# A nanobody interface with a putative 3-methyladenine DNA glycosylase

The target was a putative 3-methyladenine DNA glycosylase from *Desulfitobacterium hafniense*. Its site comprised aromatic and aliphatic side chains on β-strands, together with neighbouring loops and basic residues on helices. The binder was a 117-residue nanobody. All structures and binding outcomes described here were computed, and none was measured.

Target sequence: MKRLGREFYNRDSLIVARELLGKVLVHEIEGQKVSARIVETEAYRGIEDKAAHSYGGKRTPRVEVMYGGPGFSYVFIVYGMHYCFNVVTREEGNPQAVLIRAAEPREGSELMAQNRFKKSYHQLNKSQILGLTNGPGKLCRALSIDKSLNGEDLCGSKLYVAEESQESLSIVTAKRVGIDYAEEAKDYPWRFYLEDSQYVSVK

Starting nanobody: QLQLVESGGGLVQAGGSMRLSCAASGSTDGYYAGWHRQAPGKQRELVAAISDDETKYDDSVKGRFTISRDNTKNTVYLQMNSLKVEDTAVYYCARHNENAVYGPPYWGQGTQVTVSS

Residues were numbered sequentially along each chain, not by an antibody scheme. In the starting model, V101 and Y102 of CDR3 lay against the target's strands, D53 and E54 of CDR2 paired with target arginines, and CDR1 and framework residues met target segment V78–H82. Each mutant was compared with its parent, the best design at that point.

## CDR3 and the surface around it

The binder with N99D was predicted to be a comparable hit to the parent, and the swap was not kept. Both asparagine and aspartate touched target V202 and hydrogen-bonded through their backbone to target R101. A backbone bond needs no particular side chain, which may explain why the added charge was tolerated.

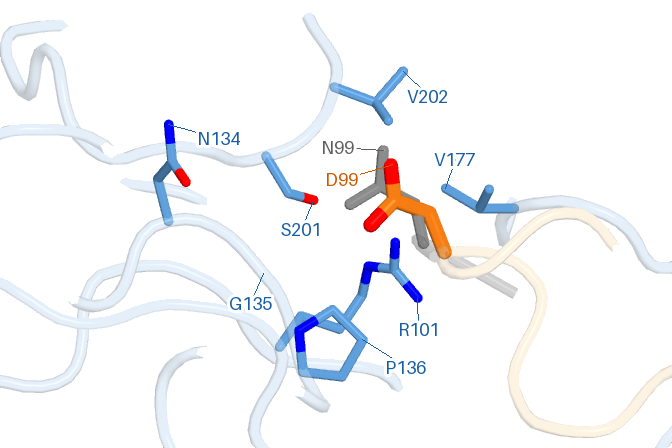
N99D, with the old side chain in gray, the new one in orange and target residues including R101 and V202 in blue. Only one of the repeated predictions is pictured each time, with dashes for its possible hydrogen bonds; the text goes by what most predictions agree on, which may be fewer bonds.

Predicted affinity for the H96Q variant stayed about the same, so the parent stood. The histidine had rested against target V78, whereas glutamine reached Y79 as well. Binder H36 gained a hydrogen bond to that tyrosine, but binder N99 lost contact with target V202, suggesting a redistribution with little net effect.

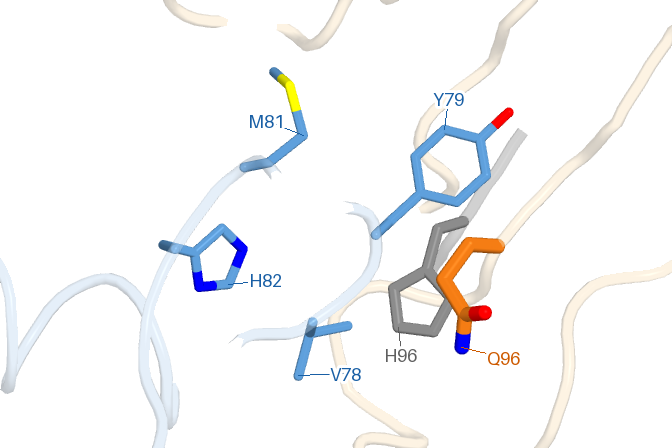
H96Q beside target V78, Y79, M81 and H82.

In terms of binding the target, Y102P was predicted to make the binder inferior to the parent, and it was discarded. The tyrosine had nestled among target Y44, H53, F76, N86 and L99, hydrogen-bonding to N86 and, through its backbone, to Y181. Proline only grazed target H53 and R62. The pose also shifted, separating binder Y32, H36 and L46 from target M81, Y79 and G80, respectively. Proline lacks an aromatic ring, a hydroxyl and a backbone NH, and it constrains the loop, so any of these differences could have contributed.

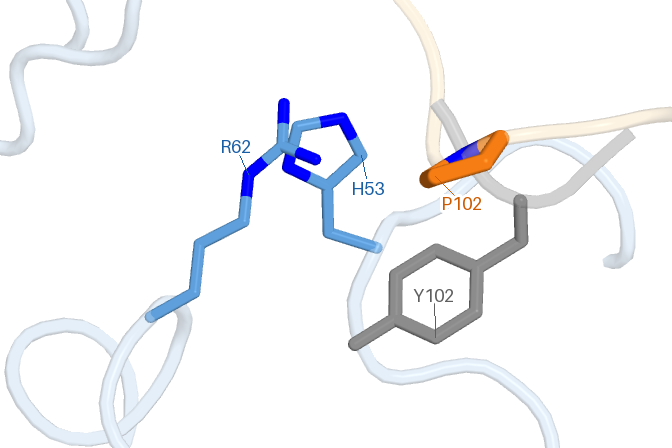
Y102P near target H53 and R62, with the old binder superimposed on the new pose.

## CDR2 and CDR3 against the target's loops

The binder with K56Y, in CDR2, was computed to be a similar hit to the parent and was set aside. Lysine had hydrogen-bonded to the backbone of target G80, while tyrosine found no stable partner. New salt bridges, from binder D53 to target K138 and from binder E54 to target R116, may have offset that loss.

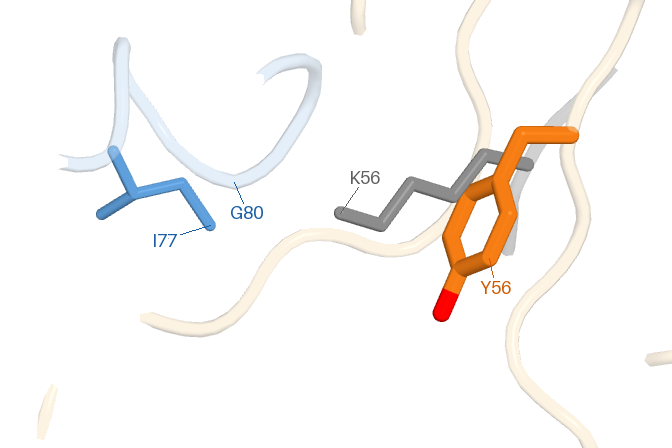
K56Y with target I77 and G80.

Predicted affinity for the N99Y variant went up, and this CDR3 mutant became the parent. Tyrosine preserved the backbone bond to target R101 and the contact with V202. It also lay against target G135, P136 and S201 and hydrogen-bonded to K138, although binder L46 parted from target G80. Since the similarly sized aspartate had offered no advantage over asparagine, the gain probably came from reach: a long, flat ring can cover exposed backbone while presenting its hydroxyl to a polar neighbour.

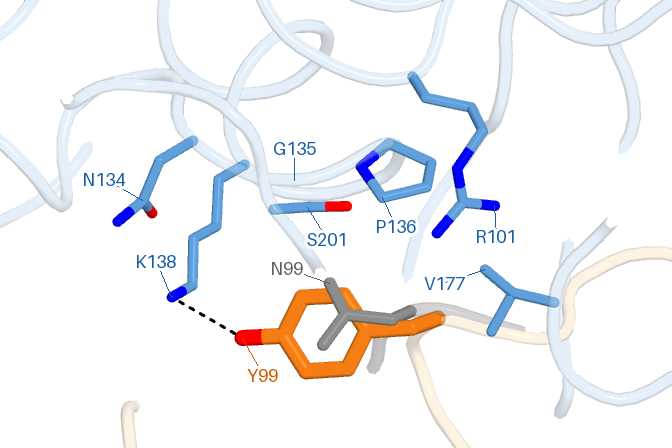
N99Y among target R101, G135, P136, K138 and S201.

## The target's Y79–M81 loop

For target binding, G34Y in CDR1 was expected to leave the binder on par with the N99Y parent, and it was not retained. In that parent, the glycine backbone hydrogen-bonded to target Y79. The new ring instead leaned on target Y79 and M81, while binder Y32 and H36 lost contact with Y79. The added bulk apparently replaced existing interactions.

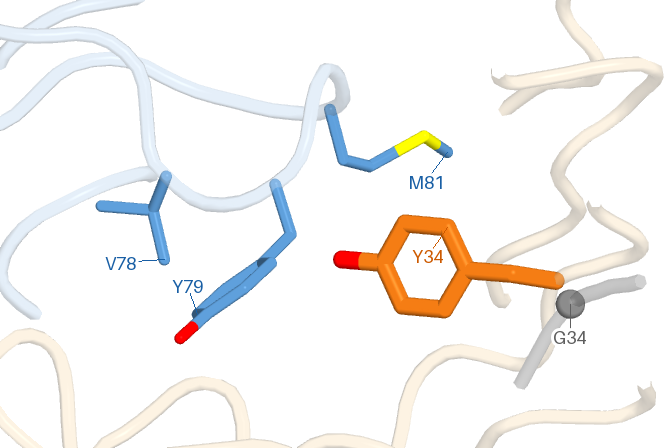
G34Y next to target V78, Y79 and M81.

The binder with A94V, at the base of CDR3, was also modelled as a comparable hit, leaving the parent unchanged. Alanine had touched target Y79 and bonded to it through the backbone, but valine made no lasting contact. Binder Y32 gained hydrogen bonds to the backbone of target V78 and Y79, which perhaps compensated.

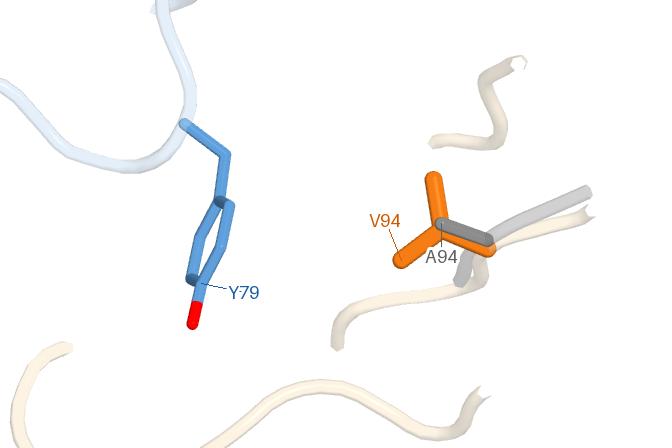
A94V and target Y79.

Computed affinity for the K56A variant was essentially unchanged, and the lysine stayed. In this parent it contacted target M81 and hydrogen-bonded to the backbone of G80 and M81, both of which alanine scarcely reached. Together with K56Y, this suggested that the lysine's bonds were dispensable, as exposed hydrogen bonds that compete with water often are.

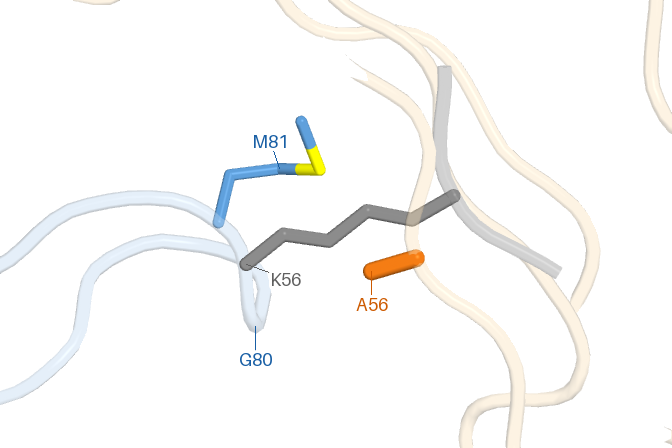
K56A opposite target G80 and M81.

## CDR2 and the helical arginines

In predicted binding, E54Q left the binder level with the parent and was not adopted. Glutamate had touched target M81 and formed a salt bridge with R141. Glutamine contacted both and hydrogen-bonded to the arginine, so a neutral polar group appeared able to stand in for the charge.

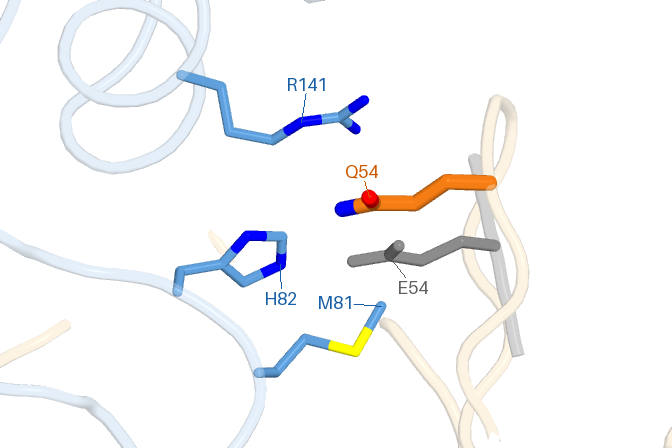
E54Q with target M81, H82 and R141.

The binder with D53Q was predicted to be much the same hit as the parent, which was again retained. The aspartate's salt bridge to target R116 gave way to a glancing approach to R116 and F117, and binder K56 came near the like-charged target R141. The bridge therefore seemed to contribute little overall.

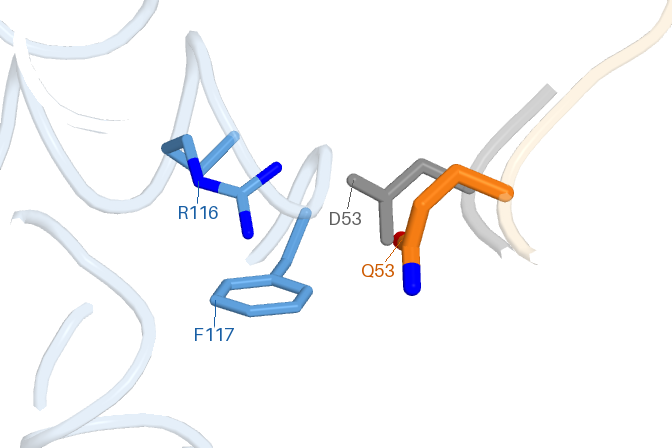
D53Q near target R116 and F117.

## The hydrophobic strand surface

Predicted affinity for the V101I variant went down, so valine remained at this CDR3 position. In the parent it sat against target V78, C84, L99 and P136, and isoleucine added F76 and H82 to these. However, binder Y32 lost its contact with target Y79 and its hydrogen bond to H82, and binder G34 lost its backbone bond to Y79. The extra methylene may have crowded a snug recess. The same losses accompanied E54Q without penalty, though, so the contacts alone did not explain the decline.

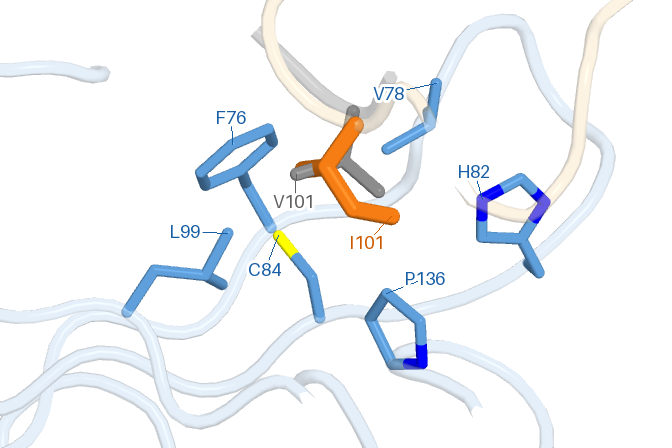
V101I surrounded by target F76, V78, H82, C84, L99 and P136.

## The surfaces around target M81 and Y181

As far as modelled binding was concerned, A49R in CDR2 put the binder on a par with the parent, and it was not carried forward. Alanine had touched target Y79 and M81. Arginine also reached G80 and hydrogen-bonded to the backbone of Y79 and G80, but binder E54 and K56 no longer rested against M81. Those losses, and the cost of desolvating a flexible charged side chain, may have cancelled the gain.

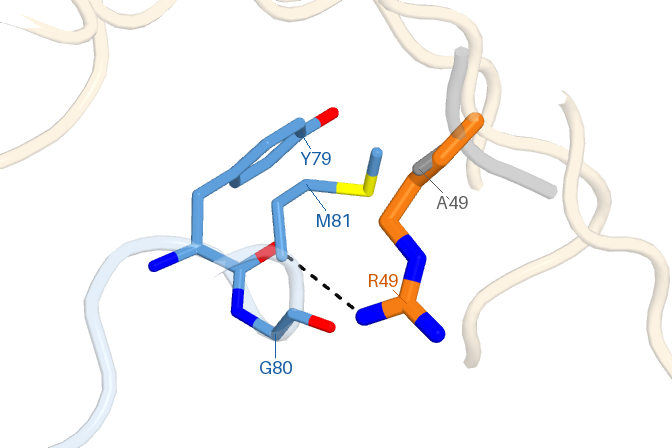
A49R alongside target Y79, G80 and M81.

The binder with P104Q, in CDR3, was predicted to be a stronger hit, and N99Y+P104Q became the parent. Proline and glutamine both lay against target Y181. Nearby changes were modest, including binder V101 trading target V78 for F76, and offered no clear explanation. Removing the proline's backbone constraint may have let CDR3 settle more favorably.

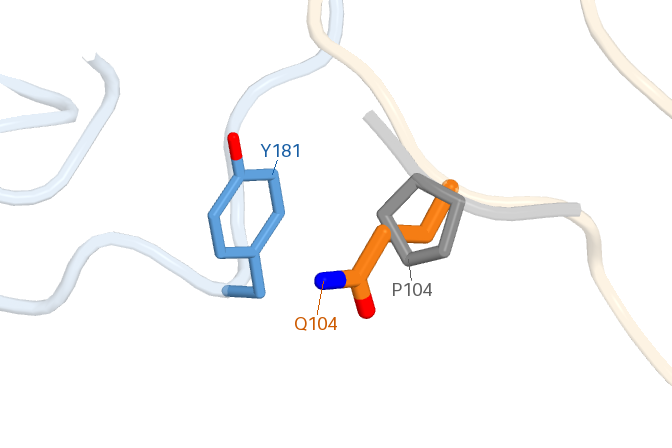
P104Q beside target Y181.

Predicted affinity for the S51W variant rose, and this CDR2 swap was kept. Serine had hardly reached target M81, whereas tryptophan lay against both M81 and H82. Binder E54 gained a hydrogen bond to target H82, and binder Y32 and A49 gained contacts with target V78 and Y79, respectively. The broad indole probably suited the methionine and histidine side chains well enough to outweigh the losses, which included the salt bridge from binder D53 to target R116.

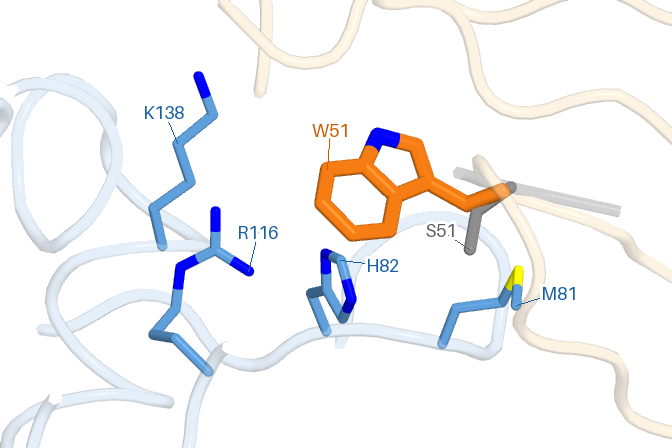
S51W with target M81, H82, R116 and K138.

## The interface as a whole

The best design was S51W+N99Y+P104Q. It was predicted to bind far better than the starting nanobody, and its interface was modelled with confidence.

Final nanobody: QLQLVESGGGLVQAGGSMRLSCAASGSTDGYYAGWHRQAPGKQRELVAAIWDDETKYDDSVKGRFTISRDNTKNTVYLQMNSLKVEDTAVYYCARHNEYAVYGQPYWGQGTQVTVSS

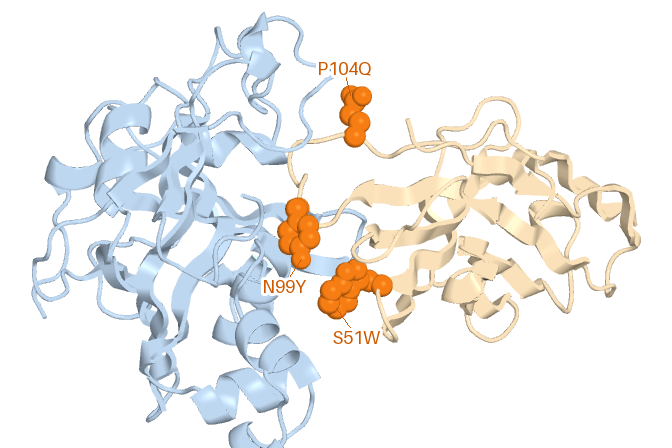
The whole final complex, with the target in pale blue, the binder in pale orange and the side chains of S51W+N99Y+P104Q as orange spheres.

The predictions favored a CDR3 seated on the target's strands, with tyrosine at binder position 102 among target Y44, H53, F76 and L99, and a compact valine at 101. They also favored large aromatics where smaller residues had left surface uncovered: tyrosine at binder position 99, against target G135, K138 and S201, and tryptophan at 51, against target M81 and H82. Glutamine was preferred to proline at binder position 104, beside target Y181.

Binder Y32, G34, H36, A49, A94 and H96 surrounded target Y79, but the swaps tried within this group brought no predicted gain. The charges at binder positions 53, 54 and 56 could each be removed with little effect. The changes to avoid, on these predictions, were proline at binder position 102 and the enlargement of valine to isoleucine at 101, even though isoleucine touched more of the target.